Biochemist: The target is a universal stress protein from Nocardioides, possibly just one domain of it.

Target sequence: MTILCAYIPGPLGQQVLDESVAEAQRRDTSLTVLNTTRGDTAVDEHFLSAEQADHLKSQLTDQGLEVTVRNHVAKGRISDEIVDQAQELAAELIVIGVRHRTPVGKFLLGSTAQEVILDATCPVLTVKTARQTT

Starting binder: EEKLLIIELDDNGRFLINPGDLKEEAFKKPFSEEEFLKLVKEQIPDFKLTDSRKVERKGKKYLILIVIYEGKEYLFIARIR

In silico complex, binder last:
Amino acid sequence: MTILCAYIPGPLGQQVLDESVAEAQRRDTSLTVLNTTRGDTAVDEHFLSAEQADHLKSQLTDQGLEVTVRNHVAKGRISDEIVDQAQELAAELIVIGVRHRTPVGKFLLGSTAQEVILDATCPVLTVKTARQTT
Amino acid sequence: EEKLLIIELDDNGRFLINPGDLKEEAFKKPFSEEEFLKLVKEQIPDFKLTDSRKVERKGKKYLILIVIYEGKEYLFIARIR
């Protein structure tokens, strides 16, 4: 079985990844890191390059994890891709990030996370990331 | 009889949501928005609402609330009419 981490490069994504690693270790299961972007721009700060993916895989493998890194451009909604990948992999858990409270009181649970929560066919662990907006 | 989903953050500030809870027949019965908010106030009368979102997926409407009560965060989810 595998845990599916919905990963975005950067410090917020690292918090989600760290929780996913901890869950994979606790459950003694493999980890699949899924980076999904829309692909409507060639330079997306959320896009995981092949070199970044290889480095991440090496890093996690050195920690003793059985890991796969997938980088996909979503053909439709990012949430649908996450749910579809989780079903294809028979994932036992999806781990996805939610933003910490913003100063203006905006909703912290983004549309992708909401859609995954409502549509997933396996448990979803949401990770509250510590971020302050400027 | 209608049922809402209440989820407390764990010690690490995480929410776990089981899809079975969303698929229970009691959860599928929609509230009015007024009924839902009334039930939330009855459960935790001095809560602080930090966020709310109406979500429509596949022809079904949901209301998701994030609240603070006694220093803890909760997620309330209900299907609505």
């Amino acid at each position: 079985m595998t845990i599916l981490c919905a990963y975005i490069p950067g410090p917020l994504g690292q918090q989600v990844l760290d929780e996913s690693v901890a869950e994979a270790q606790r459950r003694d299961t493999s980890l699949t890191v899924l980076n999904t972007t829309r692909g409507d721009t060639a330079v997306d700060e959320h896009f995981l390059s092949a070199e970044q993916a290889d480095h991440l895989k090496s890093q996690l493998t050195d920690q003793g994890l059985e890991v796969t890194v997938r980088n996909h451009v979503a053909k439709g909604r990012i949430s649908d891709e996450i749910v579809d990948q989780a079903q294809e992999l028979a994932a036992e858990l999806i781990v996805i990030g939610v933003r910490h409270r913003t100063p203006v009181g905006k909703f912290l649970l983004g549309s992708t996370a909401q859609e995954v929560i409502l549509d997933a066919t396996c448990p979803v662990l949401t990770v509250k990331t510590a971020r302050q907006t400027t | 009889e209608e049922k809402l989903l209440i989820i407390e953050l764990d010690d690490n500030g995480r929410f776990l949501i089981n899809p079975g809870d969303l698929k229970e027949e009691a959860f599928k019965k929609p509230f009015s928005e007024e009924e839902f908010l009334k039930l939330v106030k009855e459960q935790i009368p001095d809560f602080k609402l930090t966020d709310s979102r109406k979500v429509e997926r596949k022809g079904k409407k949901y209301l998701i609330l994030i609240v603070i009560y006694e220093g803890k965060e909760y997620l309330f989810i209900a299907r609505i009419r």

Where does this minibinder sit?

Structural biologist: Along the target strand from Val124 to Lys128, the helix from Gln114 to Asp119, and the loop from Lys106 to Gly110. All structures here are computed models, and every outcome is a prediction drawn from them, not a measurement.

Biochemist: With the starting design as the baseline, what does D51E do?

Structural biologist: Predicted affinity falls. Binder loop residue Asp51 grazes the target's Lys106, Leu108 and Leu109, while the longer glutamate grazes Lys106 and Phe107. Such faint contacts don't explain the drop.

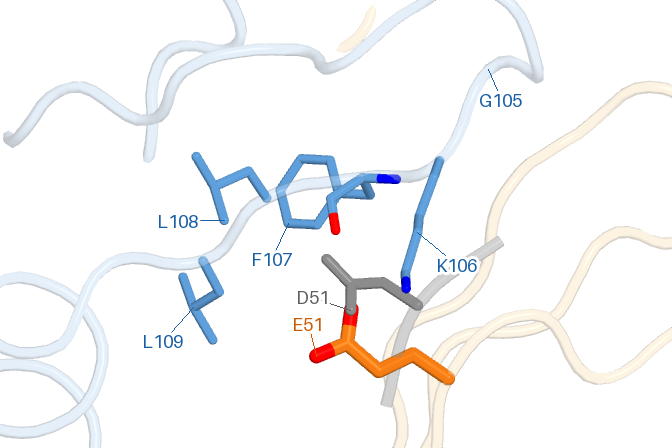
D51E near Lys106, Phe107, Leu108 and Leu109, with the old side chain gray, the new one orange and target residues blue. Throughout, dashed lines are the polar contacts of just the one model drawn; the discussion ignores those that don't recur across predictions.

Biochemist: And R14Y/Y62M/E73Q?

Structural biologist: Predicted affinity falls sharply, and the mutant cannot be placed reliably. In the baseline, binder strand residues Arg14 and Glu73 form salt bridges with the target's Glu19 and Lys128, and Tyr62 rests on Leu118. Removing those charges may hurt, but the substitutions can't be separated.

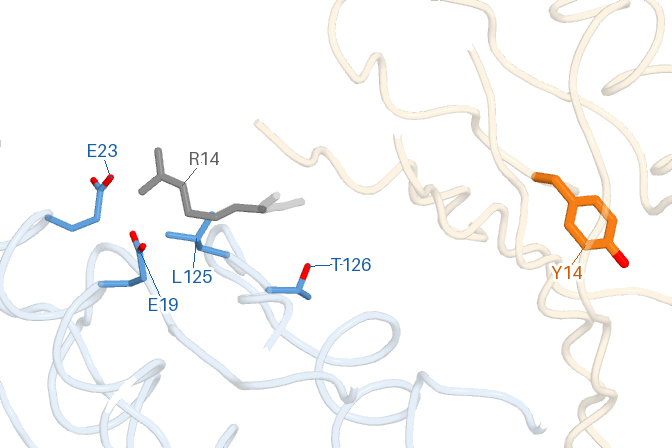
R14Y, laid onto the baseline pose, near Glu19, Glu23 and Leu125.

Biochemist: What about L9Y, in a binder loop?

Structural biologist: It lowers predicted affinity. Leu9 has no consistent target contact and the mutant's pose is uncertain, so the contacts offer no explanation.

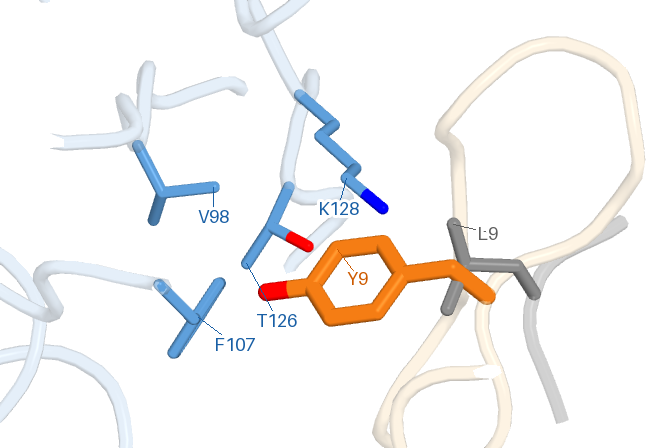
L9Y near Phe107, Thr126 and Lys128.

Biochemist: How does Y62K fare?

Structural biologist: Predicted affinity drops, again without a trustworthy pose. A charged, flexible lysine is probably a poor substitute for the ring covering the target's hydrophobic Leu118.

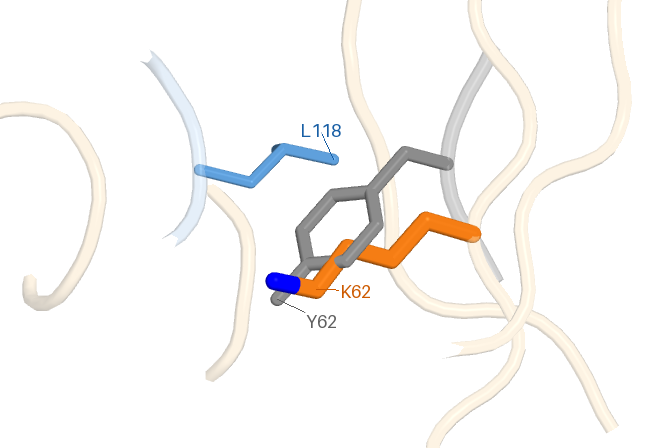
Y62K beside Leu118.

Biochemist: And L16F/K23D/R57K?

Structural biologist: A large fall in predicted affinity, with no dependable pose. In the baseline, binder strand residue Leu16 meets the target's Leu125, helix residue Lys23 brushes Thr121, and strand residue Arg57 forms salt bridges with Asp80, Glu115 and Asp119. Phenylalanine might crowd the strand, or lysine miss those acids, but neither is tested alone.

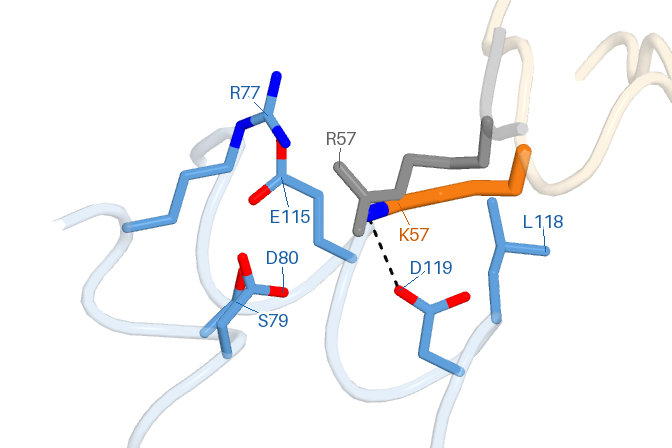
R57K near Arg77, Asp80, Glu115 and Asp119.

Biochemist: What happens with I64F?

Structural biologist: Predicted affinity rises, making this the baseline. From its binder strand, Ile64 leans only on the target's Gln114, whereas phenylalanine also reaches Leu109, Ile117 and Leu118. The larger ring likely fills a hydrophobic patch between loop and helix. The binder's Leu22 also gains contact with Ile117.

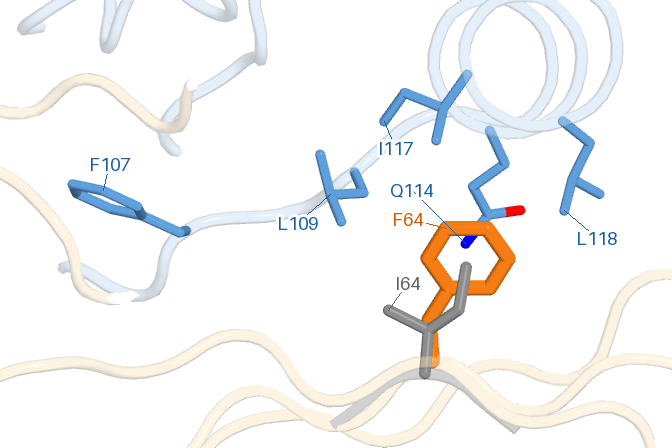
I64F among Leu109, Gln114, Ile117 and Leu118.

Biochemist: Next, L9W/T50W/F64Q?

Structural biologist: Predicted affinity goes down. Binder loop residues gain contacts: Trp9 keeps the target's Phe107, touches Lys128 and hydrogen-bonds to Thr126, while Trp50 lies against Lys106. But Gln64, though it hydrogen-bonds to Gln114, gives up Leu109, Ile117 and Leu118. That lost hydrophobic cover plausibly outweighs the gains.

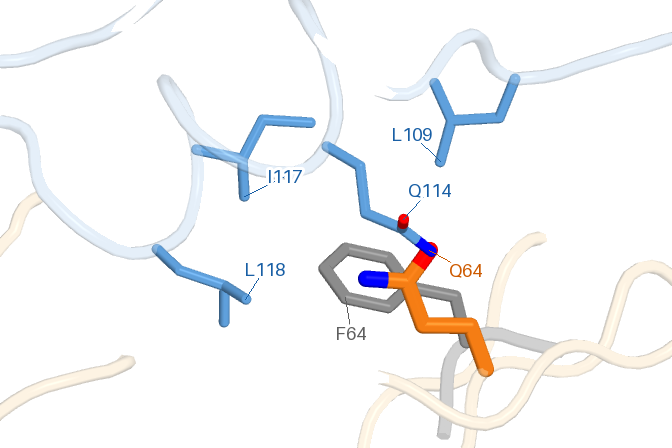
F64Q near Leu109, Gln114, Ile117 and Leu118.

Biochemist: What of R53E/Y62W?

Structural biologist: Predicted affinity climbs, and both substitutions join the baseline. Binder strand residue Arg53 simply rests against the target's Gln114. Glutamate hydrogen-bonds to it and to the Leu109 backbone, and contacts Leu108. Trp62 keeps a ring on Leu118, and the binder's Asp51 settles against Lys106. Either the hydrogen bonds or the broader ring could be responsible.

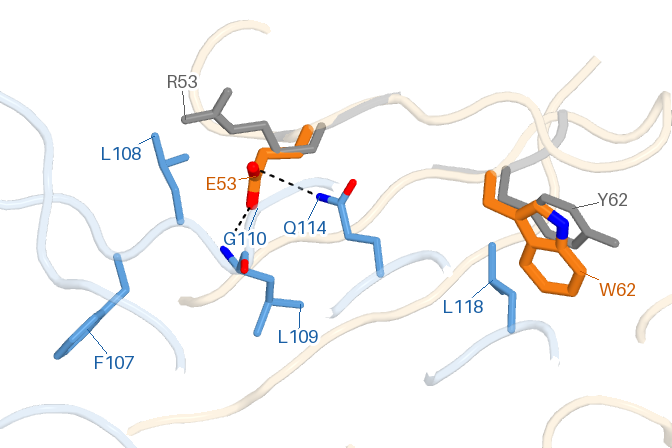
R53E and Y62W with Leu108, Leu109, Gln114 and Leu118.

Biochemist: And F15W/L16I/L75Q, all in binder strands?

Structural biologist: Predicted affinity falls steeply, and the pose is unresolved. In the baseline, Phe15 pairs its backbone with the target's Thr126, Leu16 meets Leu125, and Leu75 meets Leu109. Reshaped side chains could disturb the strand pairing, and glutamine puts a polar group against a leucine.

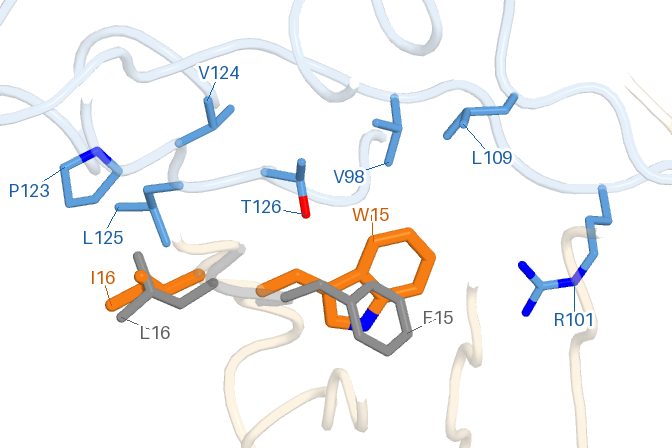
F15W and L16I near Val124, Leu125 and Thr126.

Biochemist: What about F15G/L75M/I77Q?

Structural biologist: Here too predicted affinity plunges, with no reliable placement. Flexible glycine may loosen the strand paired with the target's Thr126. The mutant also alters the side chain facing Leu109 and makes binder strand residue Ile77, which skims Ile117, polar. The binder's own fold might suffer as well.

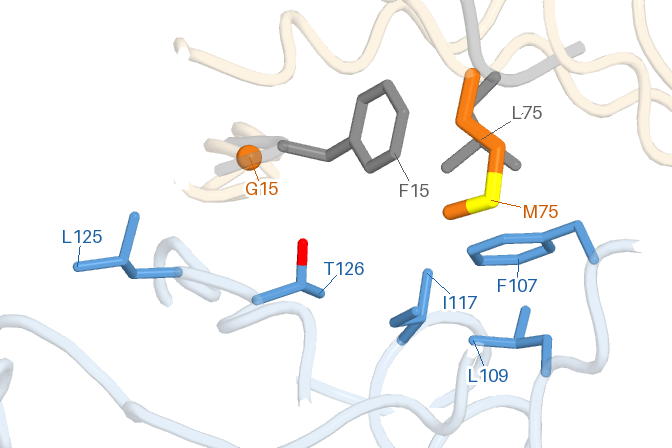
F15G and L75M near Phe107, Leu109 and Thr126.

Biochemist: How about L9K/G13P/L75I?

Structural biologist: Predicted affinity is much lower. Binder Lys9 brings a positive charge near the target's Lys128, although strand residue Pro13 makes a backbone hydrogen bond there. Ile75 hardly reaches Leu109, and the binder's Glu53 loses its contacts with Leu108 and Leu109. Repulsion and a looser grip on that loop may both contribute.

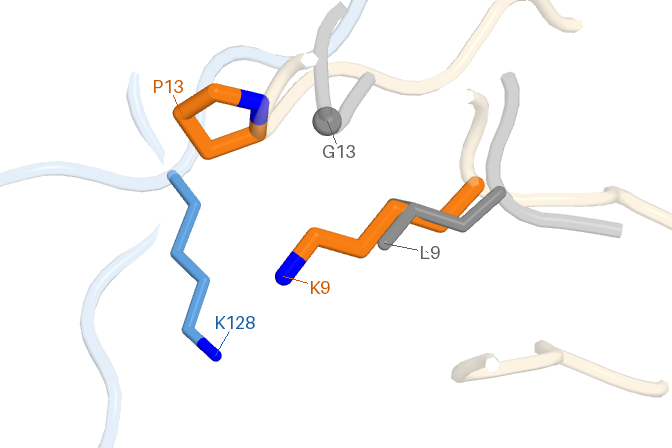
G13P and L9K beside Lys128.

Biochemist: And L22I/K23R/R57N?

Structural biologist: Predicted affinity rises, and all are carried into the baseline. In the binder helix, Ile22 keeps leucine's contacts with the target's Ile117 and Leu118, while Arg23 has no lasting contact. Arg57, for all its salt bridges, sits near the target's positive Arg77. Neutral Asn57 hydrogen-bonds to both Arg77 and Asp119 and still touches Leu118. That may suit this mixed-charge patch better, though nothing isolates it, and the binder's Lys58 now approaches both Asp119 and Arg77.

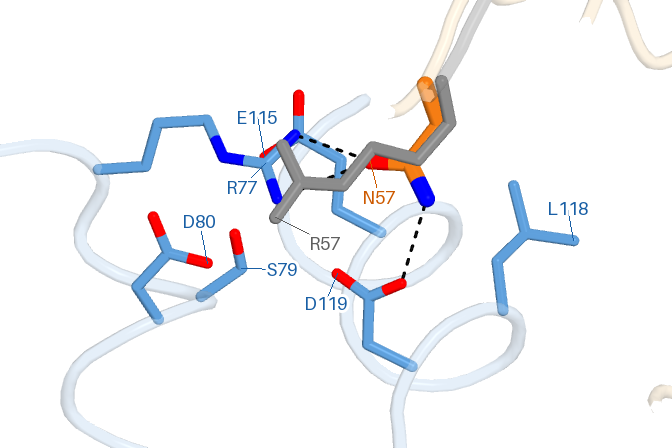
R57N near Arg77, Asp80, Leu118 and Asp119.

Biochemist: What does K72D do?

Structural biologist: Predicted affinity holds about steady, so the baseline stays. Neither side chain at this binder strand position engages the target. A backbone hydrogen bond between the binder's Gly13 and the target's Lys128 disappears, at no evident cost.

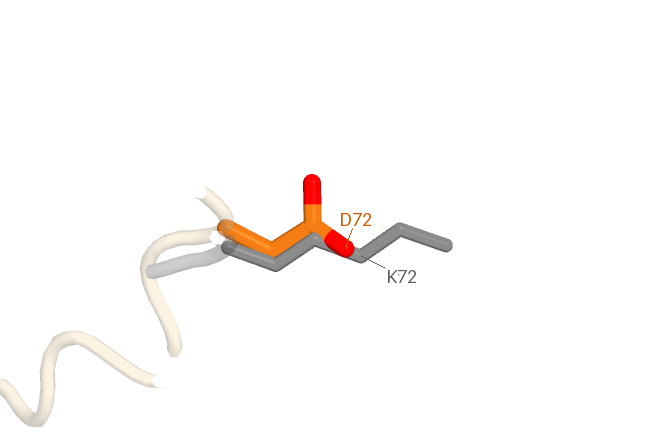
K72D, with no target residue close enough to draw.

Biochemist: Then L16A/I17K?

Structural biologist: Predicted affinity falls a long way. Binder Ala16 scarcely reaches the target's Leu125, and Lys17 loses isoleucine's contact with Ile117 and its backbone bond to Val124. The pose shifts, pulling the binder's Pro19 off Thr121, Cys122 and Pro123, while its Asp51 picks up Phe107. These hydrophobic side chains seem to hold the paired strand in place.

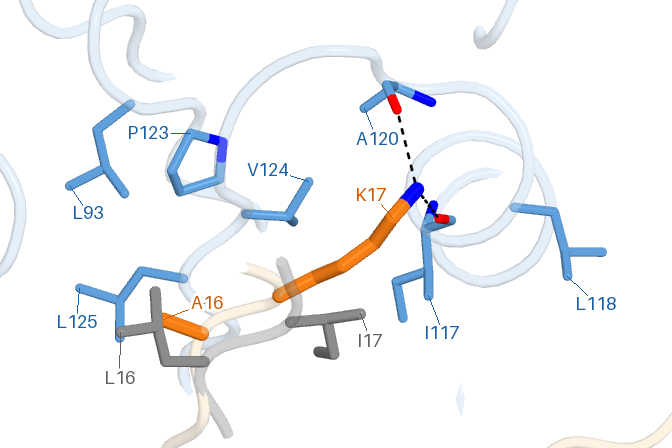
I17K and L16A near Ile117, Val124 and Leu125.

Biochemist: And G13N/F64W?

Structural biologist: Predicted affinity hardly moves, and the baseline stands. Binder Asn13 keeps the backbone bond to the target's Lys128, and Trp64 covers the same residues as phenylalanine, so extra bulk apparently adds little. Elsewhere, the binder's Arg14 gains contact with Glu19 and Val127 but nears Arg26, and its Asp51 loses a salt bridge to Lys106.

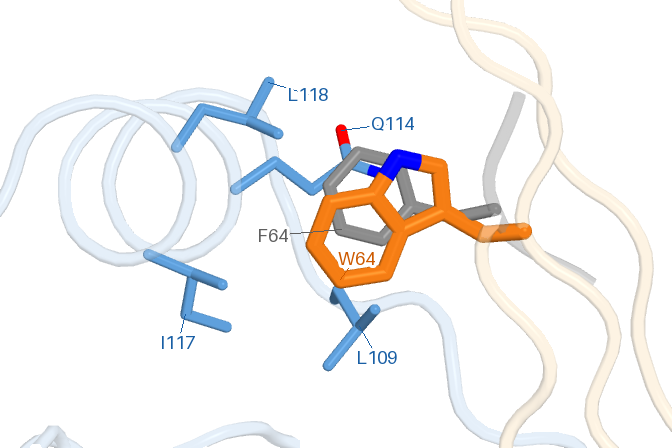
F64W among Leu109, Gln114, Ile117 and Leu118.

Biochemist: What about T50L/D51S/V55I?

Structural biologist: Predicted affinity is essentially unchanged, so none is kept. Binder Leu50 brushes the target's Phe107, and Ser51 trades the Lys106 salt bridge for a hydrogen bond to Phe107's backbone. Strand residue Ile55 lies against Ser111, Gln114 and Glu115, where valine only skims the helix. Gains and losses may cancel.

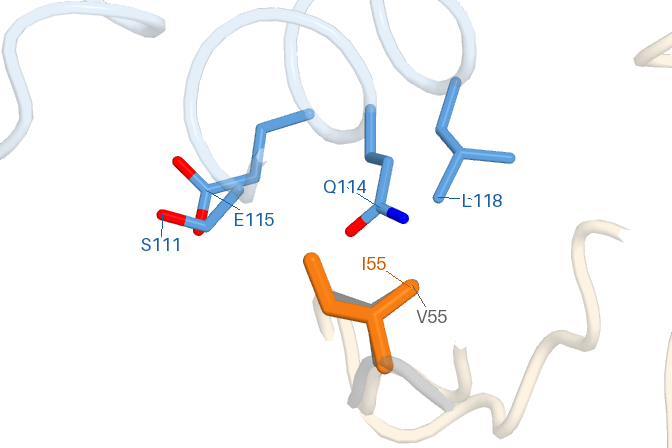
V55I near Ser111, Gln114 and Glu115.

Biochemist: Which design comes out best?

Structural biologist: The one carrying L22I/K23R/R53E/R57N/Y62W/I64F. Its predicted affinity is far above the starting design's, and its interface is modelled confidently.

Final binder: EEKLLIIELDDNGRFLINPGDIREEAFKKPFSEEEFLKLVKEQIPDFKLTDSEKVENKGKKWLFLIVIYEGKEYLFIARIR

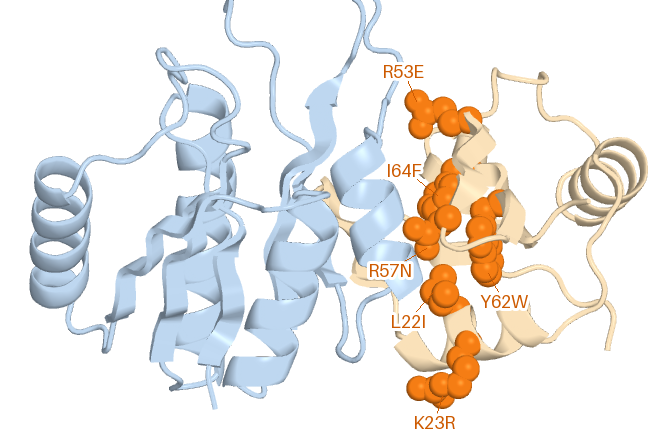
The final complex, with the target pale blue, the binder pale orange and side chains that differ from the start as orange spheres.

Biochemist: So what does this target want from a binder?

Structural biologist: The predictions favor a binder strand, residues 13 to 17, paired with the target's Val124 to Lys128 and carrying hydrophobic Phe15, Leu16 and Ile17, followed by Pro19 against Thr121 to Pro123. They also favor covering the target's Leu109, Ile117 and Leu118 with aromatic rings at binder positions 62 and 64, supported by Ile22 and Leu75. The clearest single gain is phenylalanine at 64.

Around that core, the best model matches polar partners: binder Glu53 with the target's Gln114, Asn57 with Arg77 and Asp119, Arg14 with Glu19 and Glu23, and Glu73 with Lys128. The predictions argue against lysine at 62, tyrosine at 9 and glutamate at 51. Less certainly, since these substitutions come in groups, they discourage polar side chains at 17, 64 or 75, shrinking 15 or 16, and positive charge beside the target's Lys128.